How does a small protein hold on to a surface where greasy groups and charges lie side by side? The site here, on a bacterial polymerase nucleotidyl transferase domain-containing protein, mixes aromatic and aliphatic side chains with aspartates and arginines. A binder has to cover the former without leaving the latter short of water or partners.

The target sequence: MRPPAIQIPVEQIAAFCRRWRIRELSLFGSVLRPDFGPDSDIDVLVSYEPGVVWDFDDYAAMRDELSRTFGRHVDIVPDRAIRNPFLRESIYSTRRIVHAA

The starting design, a helical minibinder of 65 residues: MKRKRSKRTEEEEKLFEKIVERLDEKYGGNFSDDDVVEVLKEFLGDELDYFFAMFLDLLLSRLRR

Predicted starting complex, target first:
């Protein structure tokens, strides 16, 4: 895979993951593809530490923080809630891990 | 201090609260994981939507603990 279309602020992402108790954070979807454009959202797959429970306000804060970090809208997808095995496989086979605890 | 939210996020929260209301209306607070999935399908459709996974995680975390 060639370098991604965006700069990835690895140290900021590591700090984010420690604050939000995320064991693994990956990029996937269009950000890793040639069709990524100025209006494209960044899709992020997160694996939380066991037992982590966040409410809607927490999700909104996480998305807002990551959106500021990347300079564009970010959608957060929690891996523990993906029920469709084909969707899971599609994401896992193409993702780029940015942080792993 | 209250954090400002985008219009997109505010609309998502309204939808989330409608889903919570629907679950309570339909099941009176006594529902399984599959019941949550069925109500989510009423509002969001296909489980292939990434947004589906986000709402499912929030609902199971918030309502069932």
């Amino acid at each position: 895979m060639r370098p991604p279309a965006i700069q990835i602020p690895v140290e900021q992402i590591a700090a984010f993951c420690r604050r939000w108790r995320i064991r693994e954070l990956s990029l996937f979807g269009s950000v890793l593809r040639p069709d990524f454009g100025p209006d494209s959202d960044i899709d992020v797959l997160v694996s939380y530490e066991p037992g982590v429970v966040w409410d809607f306000d927490d999700y909104a804060a996480m998305r807002d923080e990551l959106s500021r970090t990347f300079g564009r809208h970010v959608d957060i997808v929690p891996d523990r809630a993906i029920r469709n095995p084909f969707l899971r496989e599609s994401i896992y086979s193409t993702r780029r891990i940015v942080h792993a605890a | 201090m209250k954090r400002k939210r985008s219009k997109r996020t505010e609309e998502e929260e309204k939808l989330f609260e409608k889903i919570v209301e629907r679950l309570d209306e339909k099941y009176g607070g006594n529902f399984s994981d599959d019941d949550v999935v069925e109500v989510l399908k009423e509002f969001l459709g296909d489980e292939l939507d990434y947004f589906f996974a986000m709402f499912l995680d929030l609902l199971l975390s918030r309502l069932r603990r």

Every structure here is a prediction, and every effect on binding is computed from those models rather than measured. Each candidate adds its edits to the current lead, at first the starting design, and is compared with it. Edits always refer to binder residues.

## Candidate 1: positions 5 and 56

What does R5N + L56D do? It is predicted to impair binding severely, and the lead stays. In the starting design, R5 in the N-terminal loop forms a salt bridge with target D57, while L56 in helix 3 rests against target R83. The candidate yields no reliable pose, so neither the lost charge nor the lost hydrocarbon can be singled out.

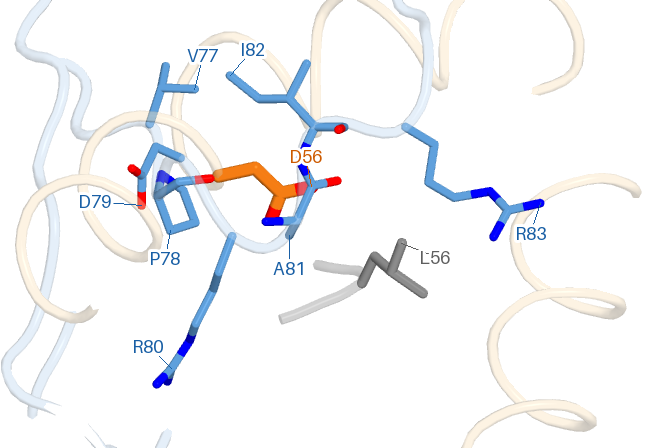
L56D near target A81 and R83, laid onto the earlier pose, with the old side chain gray, the new one orange and target residues blue. Only one of the repeated predictions is pictured each time, with dashes for its possible hydrogen bonds; the text follows the consensus of the predictions, so the two can differ.

## Candidate 2: positions 50 and 65

How does Y50W + R65S fare? It underperforms badly in silico and is dropped. Y50, in the loop before helix 3, lies against target F28, D43, V77 and L87, and the terminal R65 touches target V53. Tryptophan may be too bulky here, but with paired edits and an uncertain placement, that remains a guess.

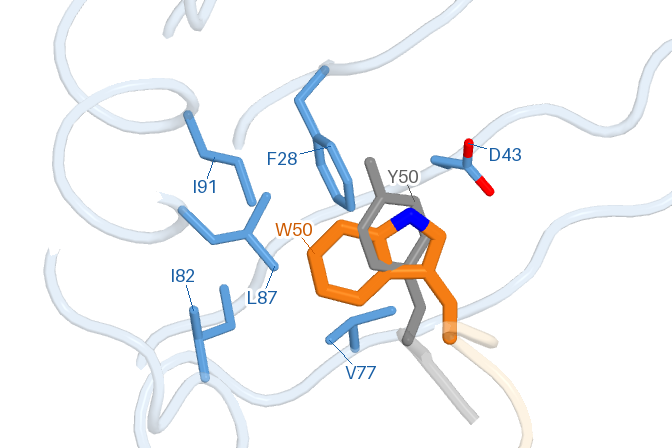
Y50W with target F28, D43, V77 and L87.

## Candidate 3: position 58

Does L58I, a swap between isomers in helix 3, matter? Predicted affinity increases, making this the current lead. Isoleucine meets target D55, F56 and Y59, just as leucine does. Nearby, binder F55 gains contact with target F56 and binder R62 pairs with target D55, although binder R8 loses its links to target H73 and D75. Branching closer to the backbone may let this stretch of helix settle more snugly.

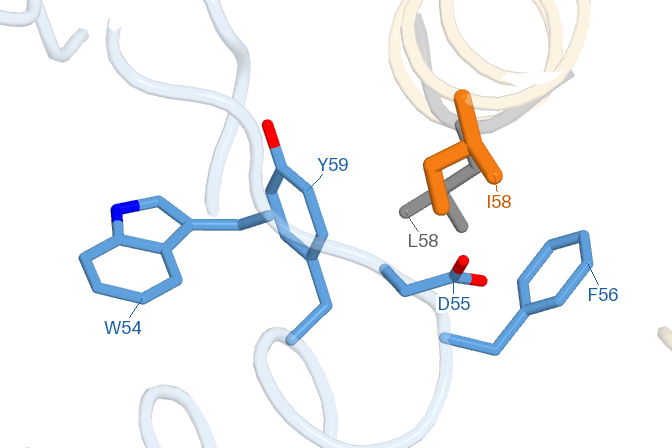
L58I with target D55, F56 and Y59.

## Candidate 4: positions 55 and 62

What follows from F55E + R62K, both in helix 3? Predicted affinity falls steeply, no dependable pose emerges, and the edits are discarded. In the lead, both residues lean on target F56, and R62 also bridges to target D55. Replacing a phenyl ring with a carboxylate beside an aromatic patch is plausibly costly, though the lysine may contribute.

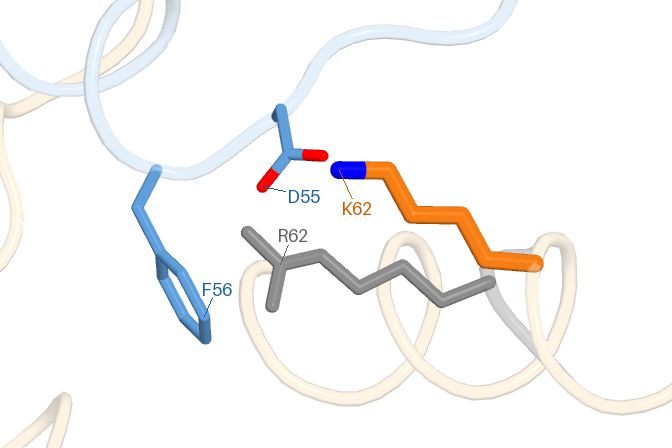
R62K near target D55 and F56, laid onto the earlier pose.

## Candidate 5: positions 13 and 53

And E13Y + A53L? The pair outperforms the lead in silico and replaces it. In helix 1, tyrosine keeps the contact with target F56 while removing a negative charge close to target D55. In helix 3, alanine reaches only target A81, whereas leucine also reaches V77 and I82. Binder E12 also regains a salt bridge with target R63. Less repulsion and fuller packing are both reasonable explanations, and the credit cannot be divided.

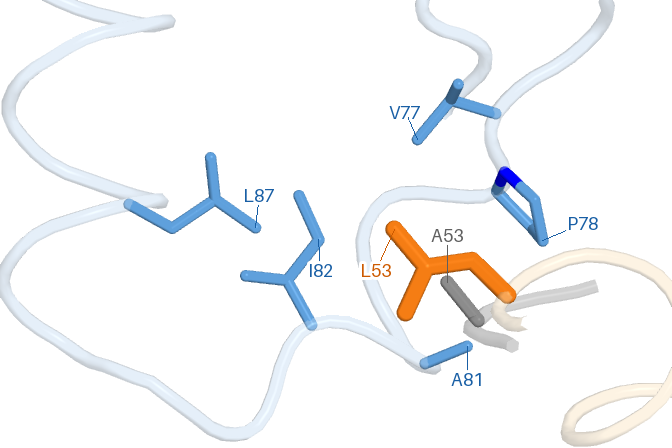
A53L with target V77, A81 and I82.

## Candidate 6: position 58

What happens with I58D? It is expected to hurt greatly, so isoleucine stays. The model cannot place this candidate with confidence. Aspartate would put a negative charge next to target D55 and strip hydrocarbon from target F56 and Y59, which suggests that this position needs a nonpolar side chain.

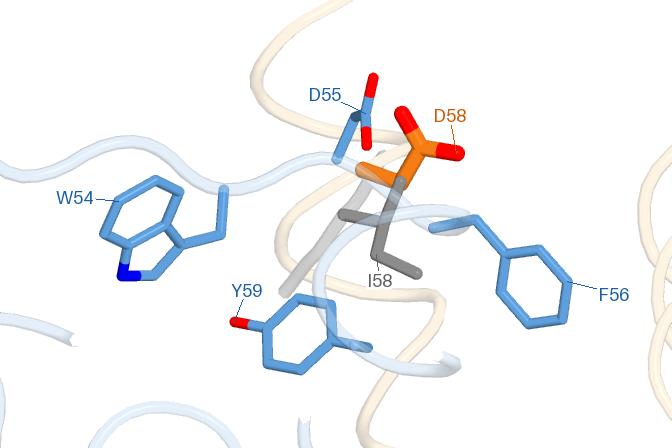
I58D with target D55, F56 and Y59.

## Candidate 7: positions 54 and 58

How about M54I + I58E? This candidate falls far behind in silico, has no trustworthy pose and is set aside. In the lead, M54 and I58 both touch target Y59 from helix 3. Glutamate probably shares aspartate's problem at position 58, but the effect of M54I cannot be separated out.

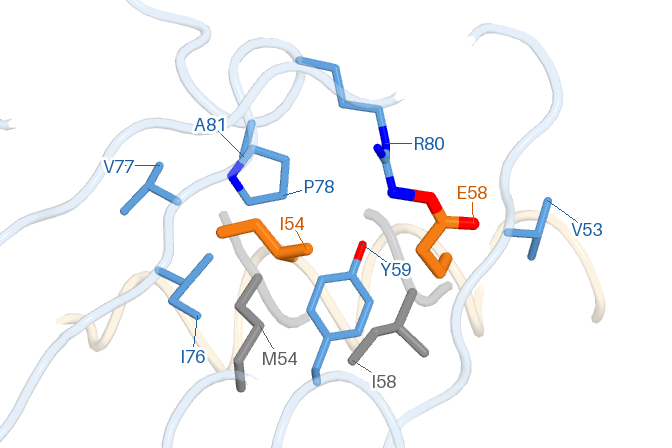
M54I + I58E with target residues including V53, Y59 and P78.

## Candidate 8: position 33

Does D33E, in helix 2, make a difference? Predicted affinity is essentially unchanged, and the lead is retained. Either acid only grazes target R83, so the extra methylene seems to matter little at this edge of the interface.

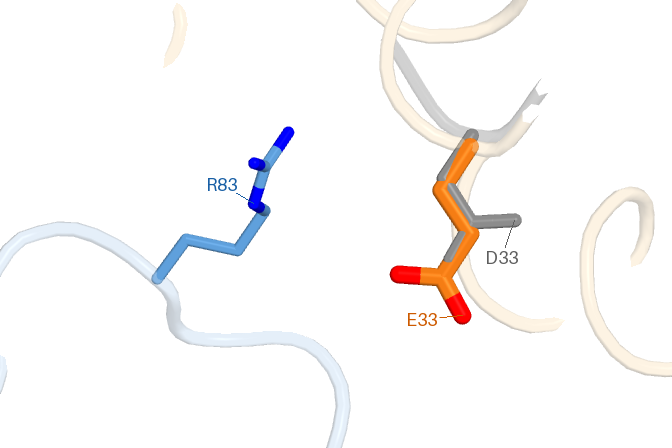
D33E with target R83.

## Candidate 9: positions 5 and 37

What comes of R5Y + V37I? The pair performs about level with the lead in silico and is not adopted. Tyrosine trades the salt bridge with target D57 for a hydrogen bond and adds packing against target F56 and A60. In helix 2, isoleucine touches target R83 as valine does. The gains and losses may simply cancel.

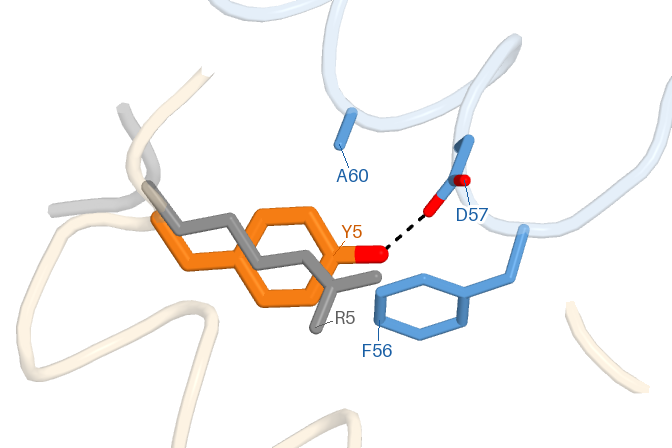
R5Y with target F56, D57 and A60.

## Candidate 10: position 62

What does R62K do alone? It is predicted to impair binding, so arginine stays. The salt bridge with target D55 disappears, and lysine finds no lasting partner. The charge is the same, so arginine's reach and broad, hydrogen-bonding guanidinium group are probably what count.

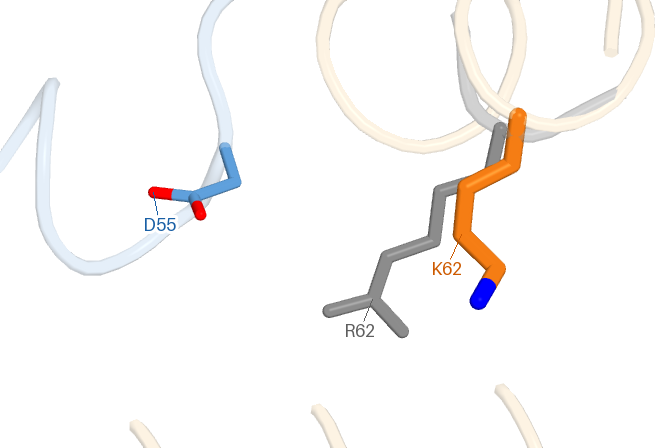
R62K with target D55.

## Candidate 11: positions 12 and 33

Where does E12G + D33E land? Predicted affinity decreases, and the lead holds. Glycine gives up the salt bridge with target R63 and most of the contact with target F56, and it may also loosen helix 1. E33 now pairs with target R83, but that does not compensate. Since D33E alone is neutral on this same lead, E12G is the likelier cause.

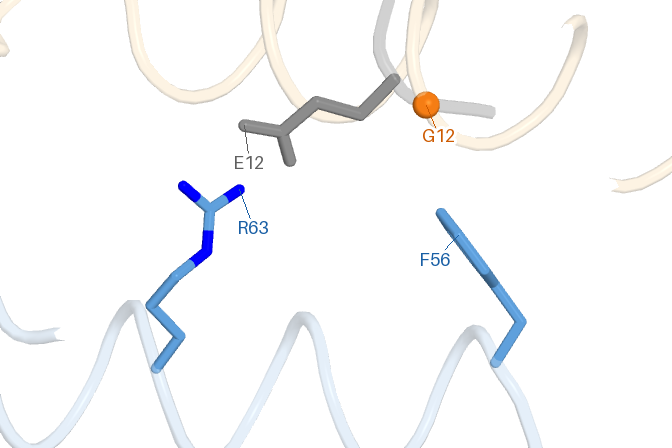
E12G with target F56 and R63.

## Candidate 12: position 47

What about E47F, in the loop before helix 3? It is expected to hurt and is not kept. Glutamate brushes target N84 and L87, whereas phenylalanine makes no consistent contact, and binder L53 slips off target V77. A hydrophobic ring with nothing to cover presumably brings no benefit, though these small changes do not fully explain the decline.

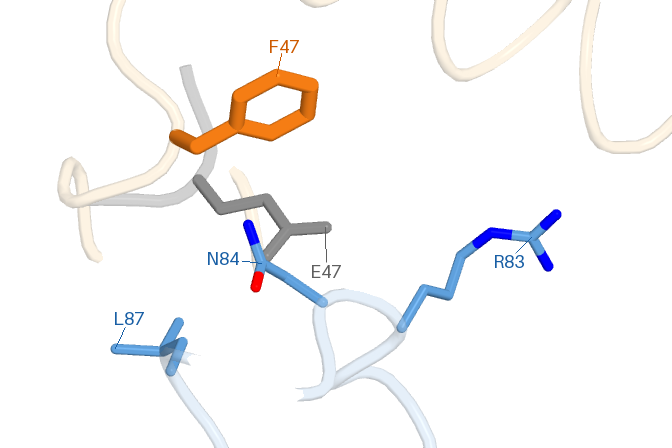
E47F with target R83, N84 and L87.

## Candidate 13: position 53

How does L53F compare? It neither helps nor hurts appreciably in silico, so leucine remains. The ring keeps target V77, A81 and I82 and extends to L87, while binder L56 loses touch with target R83. This patch appears to have room for a larger hydrophobe without rewarding it.

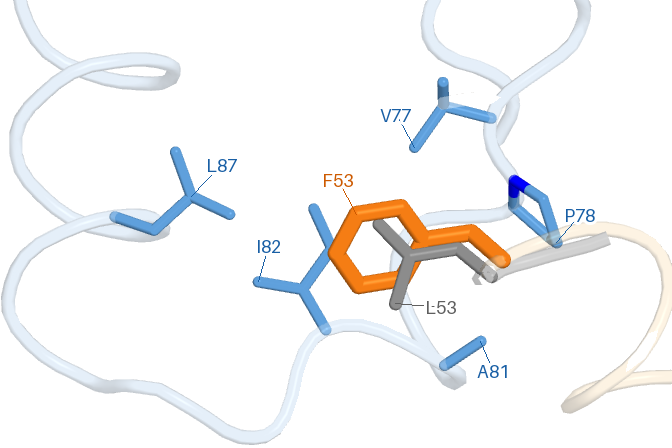
L53F with target V77, A81, I82 and L87.

## Candidate 14: position 61

What is the effect of S61G, late in helix 3? It is predicted to improve binding and becomes the current lead. Serine sits against target V53, glycine hardly reaches it, and binder L53 loses contact with target V77. The contacts do not account for the gain, especially as glycine usually destabilizes a helix.

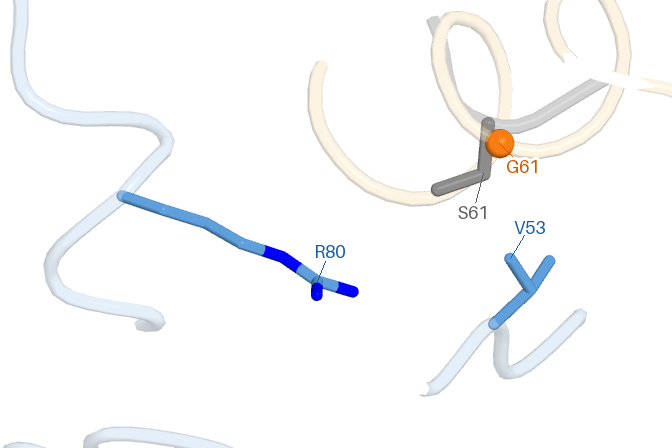
S61G with target V53 and R80.

## Candidate 15: positions 5 and 58

What results from R5I + I58E? Predicted affinity drops sharply, the pose is unresolved, and both edits are left behind. R5 has no stable partner in this lead, whereas I58 is nestled against target D55, F56 and Y59. Suspicion therefore falls on the glutamate, in line with the earlier acids at position 58.

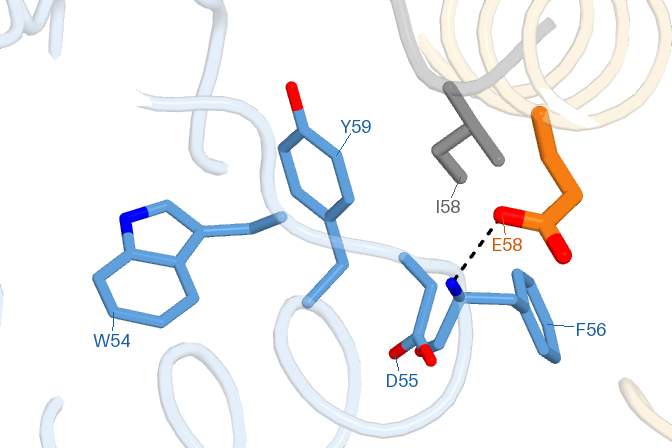
I58E with target D55, F56 and Y59.

## Candidate 16: positions 12 and 56

How does E12A + L56M turn out? It underperforms by a wide margin in silico, and the lead is unchanged. Alanine still touches target F56 but cannot pair with target R63. Methionine keeps target R83 and adds A81, while binder R8 loses its hydrogen bond to target H73 and binder D57 its packing on target Y59. The missing salt bridge echoes E12G, although L56M may share the blame.

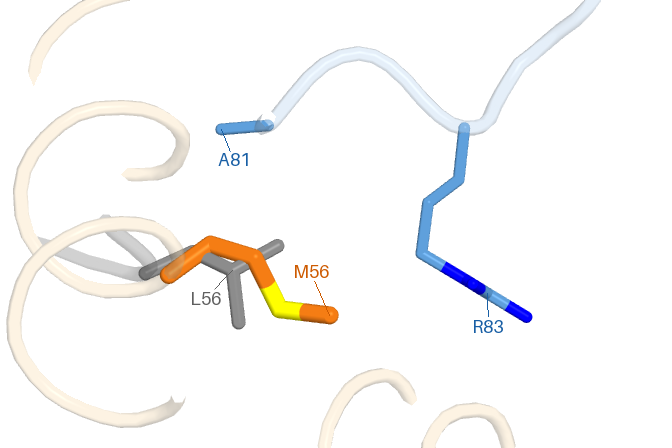
L56M with target A81 and R83.

## Candidate 17: positions 50 and 65

What does Y50P + R65Q bring? Predicted affinity rises, and this candidate takes over as the current lead. Of tyrosine's neighbors, target F28, D43, D75 and V77, proline keeps only D75. Binder L53 returns to target V77, and Q65 settles against target V53, where arginine has no persistent contact in the preceding lead. Proline may stiffen the loop leading into helix 3, but either edit could be responsible.

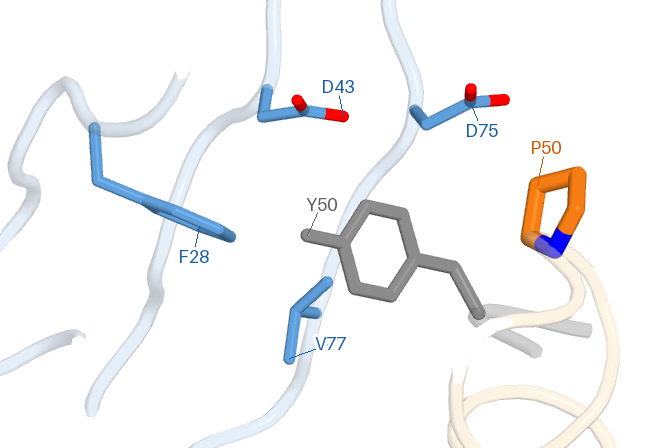
Y50P with target F28, D43, D75 and V77.

## Candidate 18: positions 5 and 48

And R5Y + L48D? The combination is predicted to weaken binding and is passed over. In this lead R5 again forms a salt bridge with target D57, which tyrosine reduces to simple packing. In the loop, D48 gains a hydrogen bond to target N84 and sits closer to L87, but binder L56 and D57 lose packing on target A81 and Y59, respectively. R5Y also appears in a neutral pair, so L48D may be the cause, though the lead has changed since.

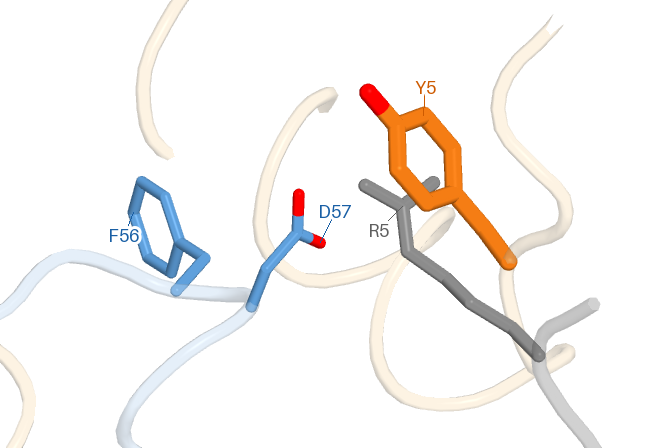
R5Y with target F56 and D57.

## Candidate 19: position 54

Does M54V shift anything? Predicted affinity stays about the same, and methionine is kept. Valine still touches target Y59, although binder L53 loses target V77. A smaller hydrophobe seems sufficient here.

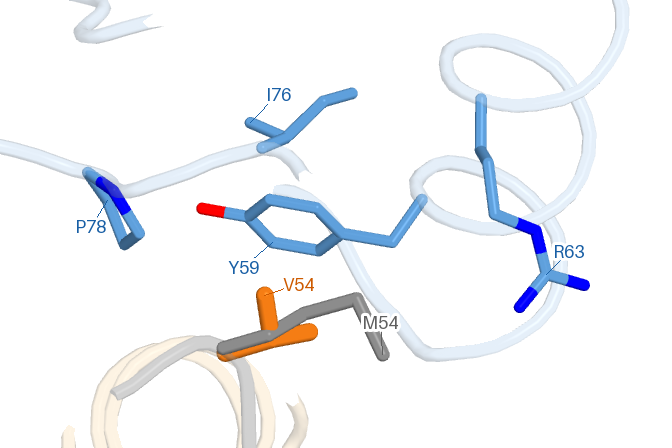
M54V with target Y59 and neighboring R63, I76 and P78.

## What the target asks of a binder

The best design overall is candidate 17, carrying E13Y + Y50P + A53L + L58I + S61G + R65Q. It far outperforms the starting design in silico, and its interface is modelled with confidence.

Its sequence: MKRKRSKRTEEEYKLFEKIVERLDEKYGGNFSDDDVVEVLKEFLGDELDPFFLMFLDILLGRLRQ

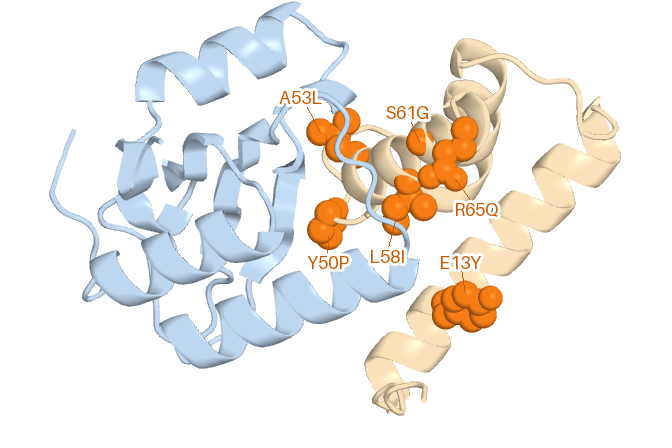
The final complex, with the target pale blue, the binder pale orange and side chains that differ from the start as orange spheres.

The predictions favor a nonpolar center around target F56 and Y59. Binder I58 touches both, with isoleucine preferred to leucine. Binder T9, Y13, F16 and F55 surround target F56, and methionine or valine at position 54 covers target Y59. A second patch, target V77, A81 and I82, accepts leucine or phenylalanine at binder position 53.

Around this center, the models favor matched charges, particularly binder E12 with target R63 and binder R62, rather than lysine, with target D55. Binder D57 pairs with target R80 and hydrogen-bonds to Y59, and binder D34 pairs with target R83, though neither is tested by an edit. Glycine is favored at position 61, as is proline at 50 together with glutamine at 65, so broader contact is not always better.

Above all, the predictions argue against acids at binder position 58. Candidates with acids at 55 or 56, or without glutamate at 12, also fare poorly, although that evidence comes from paired edits. An aromatic ring at position 47, where it finds no partner, is likewise disfavored.